# Side-chain replacements in a minibinder against a DUF1877 protein

The target is a DUF1877 domain-containing protein from Flavobacteriaceae.

Target sequence: MSQSVNLYQISKKNFEEFSNNHESFDFNFSENNSSIFDQNFEGLLYLFSTYYDQQLPESLEKLFFPKDFIGKDIDFNEIDFDNIEDFPESTSISFINPTTISEVNTFLHTIENDKILASYNADDFNLNNIYPGVWHNDESEDQAFNKRHLAEGLQLLKETISQASNNENYILFFGN

Starting binder sequence: SMELVGSYRTRNFKALIYEDEDDDGDEIYIVVVKDKDNNVVRVFRLPTFRKAKDYSRLYVEKLEAELAQ

Modelled complex:
């Protein structure tokens, strides 16, 4: 199993349909509505966190830790962590709304990619167990999990948020 | 031969999710929760990746809430 994140763009109209009938909604995944972060989404989070000295700006916190969801989630106050015989499992799909997306888009326009990427340190990433734990500095064209892989992810993030903001879409978060 | 398959990180805590095999050879997920000094503060064994992700987030959020008090 690998931790890839799909930022799925959905129109306001289709989001309303999804929220009203979430168990039977047809997402019809395509290249036009899906932005797949191939094992680099946690790396992006850590890159930003390092750049901001572990004090992530509110806009980025809303992006990386969305609080809104459709479906069933679990309240930690309802869990007995010392007795987990019945292992509850959520069916929630996290999302961010167009207002939050616009705020994130505005913030992302204020940053320079190269300055964020200067925080990349492969040894630090691996010491802190940033998924997938195989970060390195070989920039050969056939390599991933390097600074270029994060640069590609950062650009994809900016493009995804900008497109969703311009279209007043919602973004749903799918992990696989 | 545990394999790191995911994690969840906040300001003061991190949860590392590993995939391994139980005694019967079935996949099991081990969540190791650490504080900012890398001390292990909790370990969970869970049967699915989704549950491991849920418990990682829920437990770390609980710890952050307790620290904020």
């Amino acid at each position: 199993m690998s931790q890839s994140v799909n930022l799925y763009q959905i129109s306001k109209k289709n989001f309303e349909e999804f929220s009203n009938n979430h168990e039977s909604f047809d997402f019809n995944f395509s290249e036009n509505n899906s932005s797949i972060f191939d094992q680099n989404f946690e790396g992006l989070l850590y890159l930003f966190s390092t750049y901001y000295d572990q004090q992530l700006p509110e806009s980025l916190e809303k992006l990386f830790f969305p609080k809104d969801f459709i479906g069933k989630d679990i309240d930690f106050n309802e869990i007995d962590f010392d007795n987990i015989e019945d292992f509850p499992e959520s069916t929630s799909i996290s999302f961010i709304n167009p207002t939050t997306i616009s705020e994130v888009n505005t913030f992302l326009h204020t940053i320079e990619n190269d300055k964020i990427l200067a925080s990349y340190n492969a040894d630090d990433f691996n010491l802190n167990n940033i998924y997938p734990g195989v970060w390195h500095n070989d920039e050969s064209e056939d390599q991933a999990f390097n600074k270029r892989h994060l640069a590609e992810g950062l650009q994809l993030l900016k493009e995804t948020i900008s497109q969703a903001s311009n279209n007043e879409n919602y973004i749903l978060f799918f992990g696989n | 031969s545990m394999e790191l398959v995911g994690s969840y990180r906040t300001r003061n805590f991190k949860a590392l999710i590993y995939e391994d095999e139980d005694d019967d050879g079935d996949e099991i997920y081990i969540v190791v929760v650490k504080d900012k000094d890398n001390n292990v503060v909790r370990v969970f064994r869970l049967p699915t990746f989704r549950k491991a992700k849920d418990y990682s987030r829920l437990y770390v959020e609980k710890l952050e809430a307790e620290l904020a008090q």

All structures and effects described here are computational predictions, and none has been checked by experiment.

## The binder helix and strands 1 and 3

K53S, in the binder helix, leaves computed binding about the same. Lys53 only grazes target Gly175, and serine makes no lasting contact, so there appears to be little to lose at this position. A salt bridge from binder Arg57 to target Asp73 also disappears. The starting design remains the parent sequence.

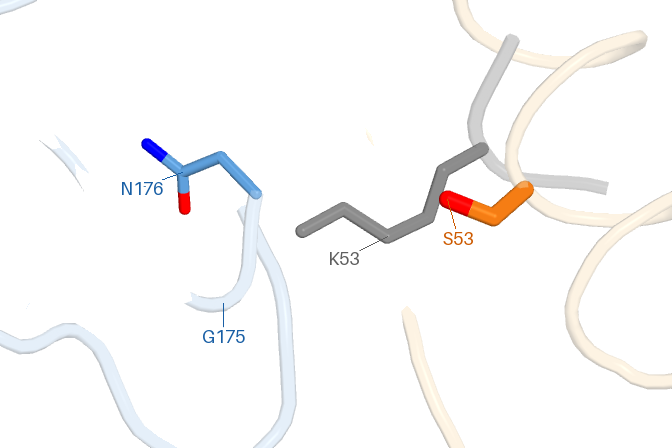
K53S near target Gly175 and Asn176, with the old side chain in gray, the new one in orange and target residues in blue. Here and below, any dashes link polar atoms that lie close in one sampled model; a bond that most other predictions lack is treated as absent in the text.

Y55W, also in the helix, has no appreciable effect on predicted binding. Tyr55 lies against target Phe81 and Ile84, and the larger tryptophan additionally reaches target Ile79 and Phe87. Tyrosine may already cover the useful part of this hydrophobic patch, and it is retained.

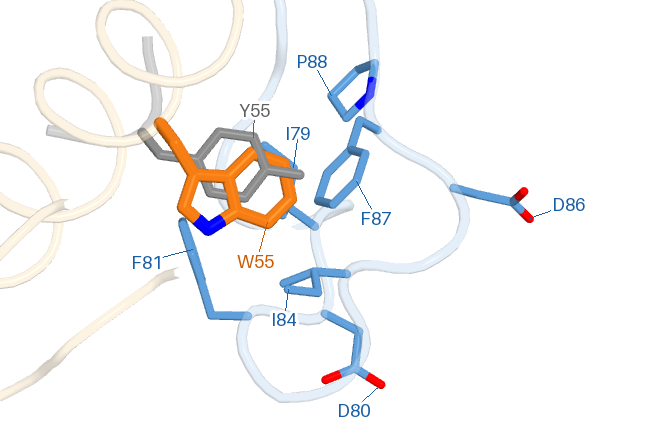
Y55W among target Ile79, Phe81, Ile84 and Phe87.

With S7T, in strand 1, computed binding is essentially unchanged. Ser7 hydrogen-bonds to target Glu42 and has a backbone hydrogen bond with target Gln3. Threonine preserves the hydroxyl and the Glu42 bond and adds packing against that residue, but the Gln3 bond is absent. The replacement is not kept.

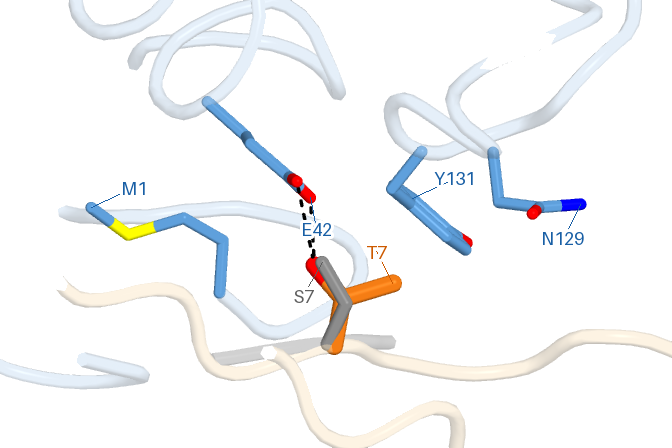
S7T with target Met1, Glu42, Asn129 and Tyr131.

The strand 3 mutant K34S is predicted to bind about as well as the parent sequence. Lys34 makes only glancing contact with target Asn129, and serine has no stable partner, consistent with a peripheral position. Binder Val5 gains contact with target Met1, but the parent sequence stays as it is.

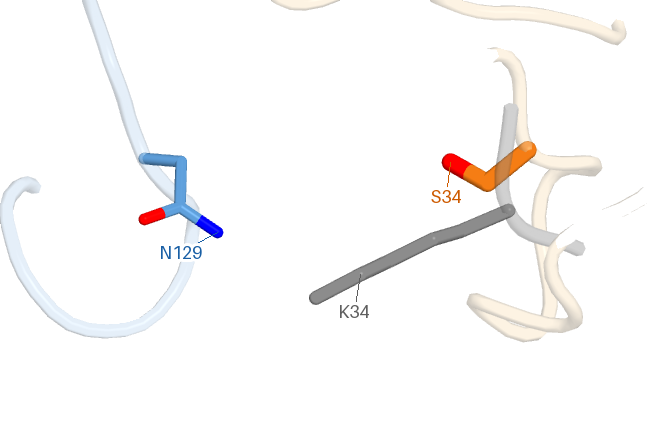
K34S beside target Asn129.

## The Phe81 patch and other helix and sheet positions

K62F, toward the end of the helix, is predicted to strengthen binding. Both side chains rest against target Phe76 and Phe81, but a phenyl ring probably suits these aromatic partners better than a flexible, charged lysine. Binder Phe44 also gains contact with target Ile84, and binder Asp54 and Tyr55 with target Ile74, while binder Glu61 leaves target Phe76. This mutant becomes the parent sequence.

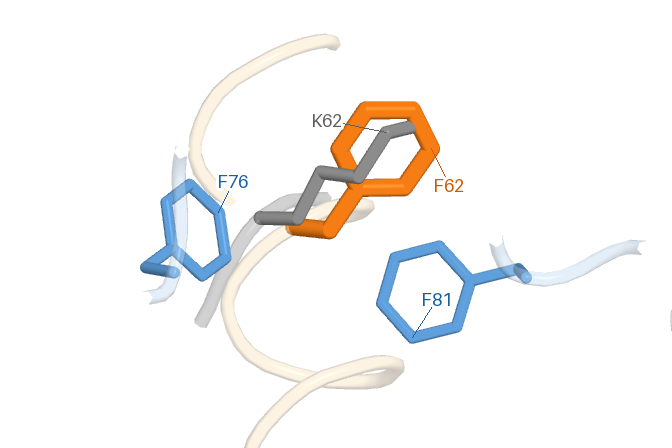
K62F with target Phe76 and Phe81.

Computed binding holds level with F44R, in strand 4. Phe44 touches target Phe81 and Ile84, whereas arginine keeps the Ile84 contact and forms a salt bridge with target Asp82. Among other shifts, binder Tyr55 gains a hydrogen bond to the Phe81 backbone and binder Arg42 stops packing against that residue. Polar gains may offset lost packing, and Phe44 stays.

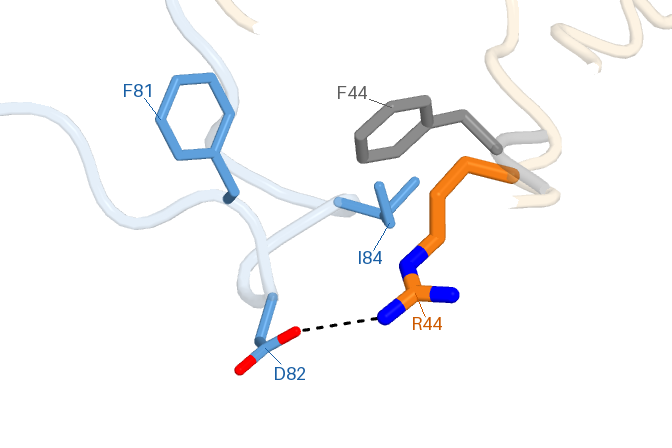
F44R with target Phe81, Asp82 and Ile84.

L16F, in strand 2, is predicted to weaken binding. Leucine and phenylalanine both lean on target Asn129, so the ring finds no new partner, and binder Arg9 loses its salt bridge to target Glu42. The extra bulk may disturb this polar region. The parent sequence keeps leucine.

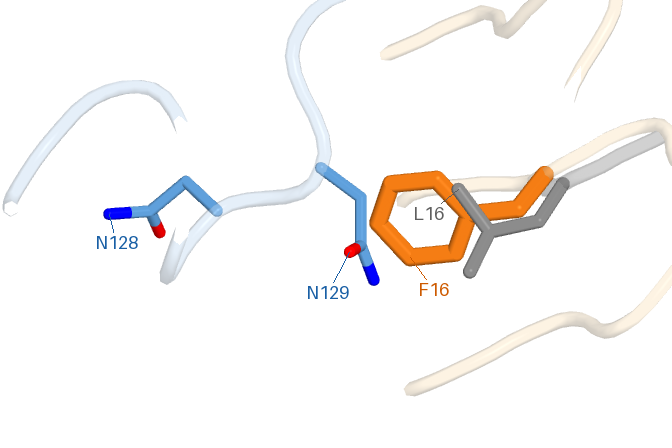
L16F beside target Asn128 and Asn129.

Computed binding goes down with the helix replacement Y59V. Valine still touches target Phe81, as tyrosine does, but binder Arg42 loses its packing against Phe81, its hydrogen bond to that residue's backbone and its salt bridge to target Asp82. Tyrosine may help hold this arrangement together, and β-branched valine is also less suited to a helix. Tyr59 is retained.

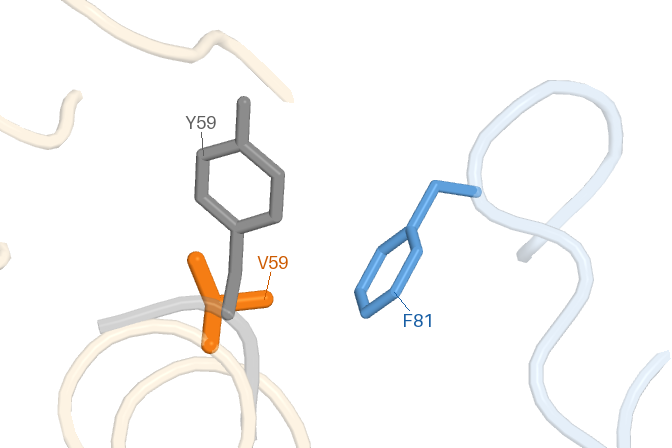
Y59V next to target Phe81.

K53R, in the helix, is predicted to weaken binding greatly and is not carried forward. Neither lysine nor arginine has a persistent target contact in this background. Binder Asp54 loses packing against target Ser90, while binder Arg11 gains a salt bridge to target Glu61. These contacts do not explain so large an effect.

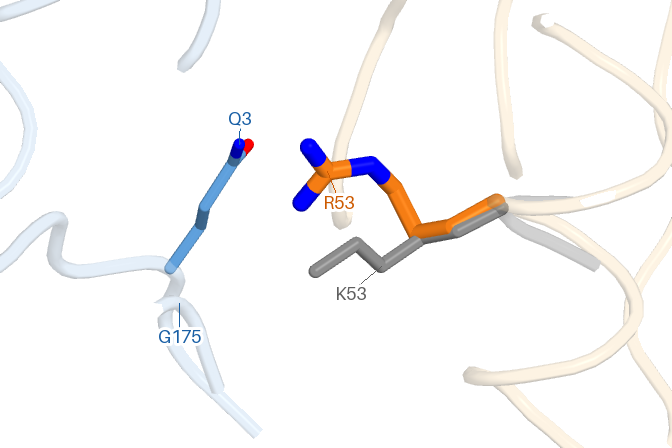
K53R with target Gln3 and Gly175.

## Around target Glu61 and Ser90

With T10R, in the loop after strand 1, computed binding goes up sharply. Thr10 has no lasting contact with the target, whereas arginine forms a salt bridge with target Glu61 and lies against target Phe65. Its length and positive charge plausibly let it engage a surface that threonine cannot reach. Binder Lys53 also gains a hydrogen bond to the backbone of target Gly175. T10R joins K62F in the parent sequence.

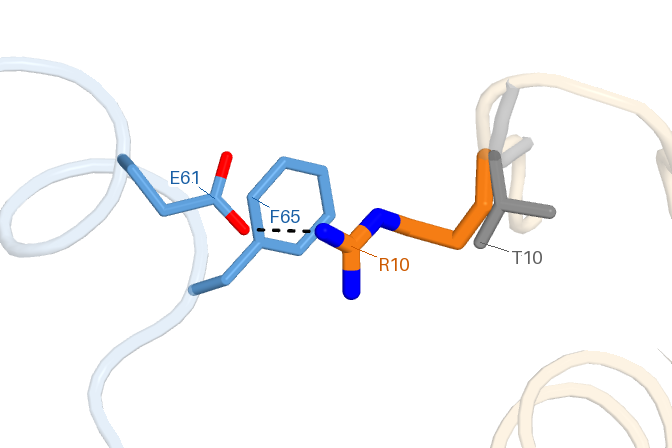
T10R with target Glu61 and Phe65.

D54S, in the helix, lowers computed binding. Asp54 sits near the like charge of target Asp73, yet it contacts target Ile74 and hydrogen-bonds to the backbone and side chain of target Ser90. Serine merely brushes Ser90. Binder Arg50 also exchanges a hydrogen bond to Ser90 for a salt bridge with target Glu89, and binder Leu58 loses target Phe81. The lost interactions apparently outweigh any relief of repulsion, and Asp54 stays.

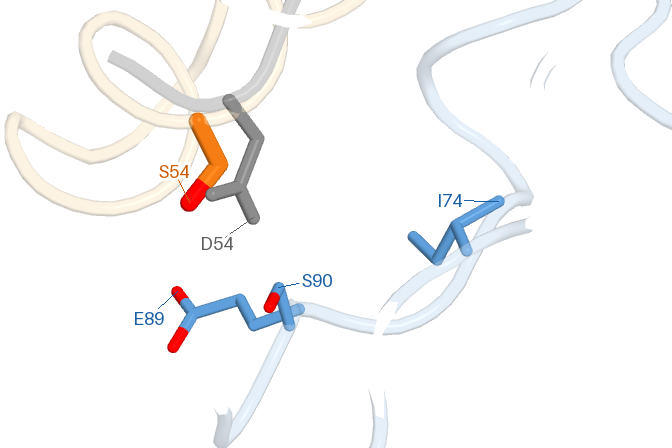
D54S with target Ile74, Glu89 and Ser90.

## Strand 1 and the helix's aromatic contact

L4Y, in strand 1, is predicted to strengthen binding. Leu4 contacts target Tyr131. Tyrosine keeps that contact, extends to target Pro132 and hydrogen-bonds to the backbone of target Asn129. Binder Val5 and Ser7 gain backbone hydrogen bonds with target Gln3, and Val5 meets target Met1, suggesting that the whole strand is better seated. The parent sequence now carries L4Y/T10R/K62F.

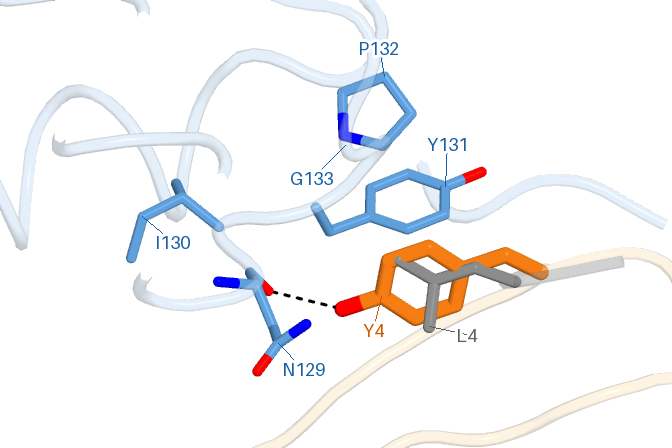
L4Y beside the target loop from Asn129 to Gly133.

S7L, in the same strand, makes little difference to computed binding. Leucine gives up serine's hydrogen bond to target Glu42 and instead nestles against target Glu42, Ile130 and Tyr131. Binder Tyr4 gains contacts, but binder Arg9 loses its salt bridge to Glu42 and its hydrogen bond to the backbone of target Asn128. New packing seems to balance the polar losses, and Ser7 is kept.

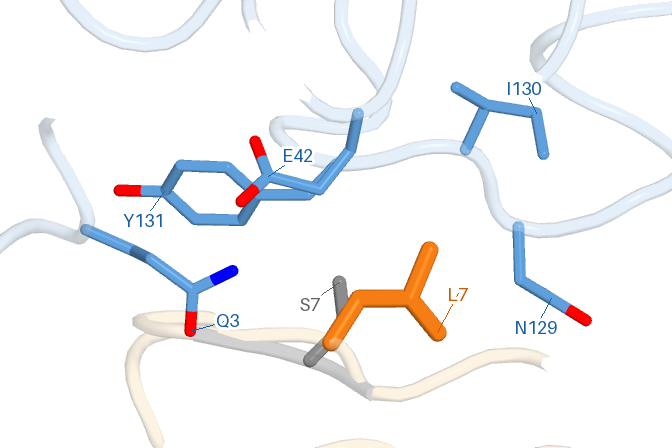
S7L with target Gln3, Glu42, Ile130 and Tyr131.

F62K, which restores the starting helix residue, leaves predicted binding about level. Either side chain contacts target Phe76 and Phe81. Binder Tyr55 gains a hydrogen bond to the backbone of target Pro88, while binder Leu58 loses target Ile79. The earlier advantage of phenylalanine may depend on the rest of the sequence, though the contacts do not show why. Phe62 remains in the parent sequence.

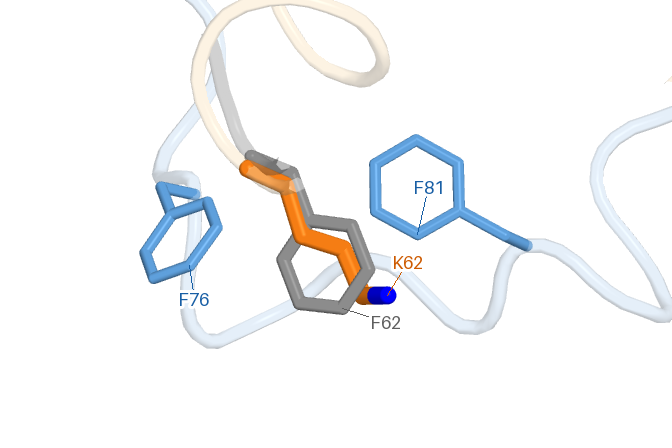
F62K with target Phe76 and Phe81.

The strand 1 mutant Y4W shows no clear change in computed binding and is not adopted. Tryptophan spreads along the target loop from Asn129 to Gly133 but lacks tyrosine's hydrogen bond to the Asn129 backbone. Broader packing plausibly compensates for that bond.

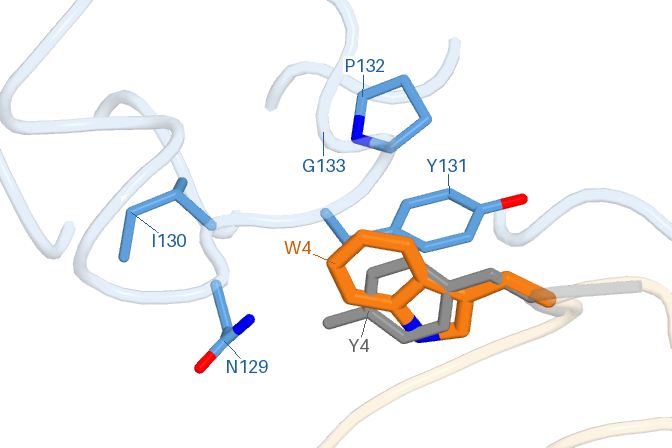
Y4W beside the target loop from Asn129 to Gly133.

## The interface as a whole

The best design overall is L4Y/T10R/K62F, which is predicted to bind much more strongly than the starting design.

Final binder sequence: SMEYVGSYRRRNFKALIYEDEDDDGDEIYIVVVKDKDNNVVRVFRLPTFRKAKDYSRLYVEFLEAELAQ

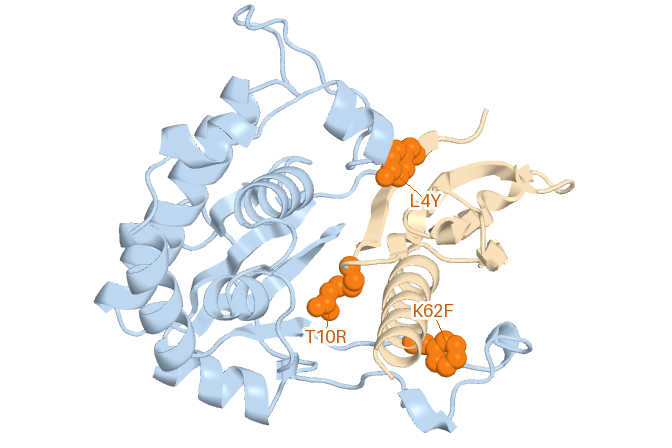
The final complex, with the target in pale blue, the binder in pale orange and the side chains that differ from the start as orange spheres.

Along strand 1 and the following loop, the predictions favor arginine at binder position 10, where a long cationic side chain reaches target Glu61 and Phe65. They also favor tyrosine or tryptophan at position 4, against target Tyr131 and Pro132. Position 7 tolerates serine, threonine or leucine.

The target's hydrophobic patch of Ile74, Phe76, Phe81 and Ile84 is covered by binder Phe44, Leu46, Tyr55, Leu58, Tyr59 and Phe62, with binder Arg42 pairing with target Asp82 alongside. Here the predictions prefer tyrosine to valine at position 59 and accept tryptophan at 55 or arginine at 44. Phenylalanine at 62 is favored over lysine in the starting background, but not clearly once Tyr4 and Arg10 are present.

The predictions also favor keeping binder Asp54, which hydrogen-bonds to target Ser90, despite a nearby negative charge. They argue against shortening it to serine, enlarging Leu16 to phenylalanine or placing arginine at position 53. Added contact area alone does not reliably raise computed binding, particularly when it displaces existing hydrogen bonds or salt bridges.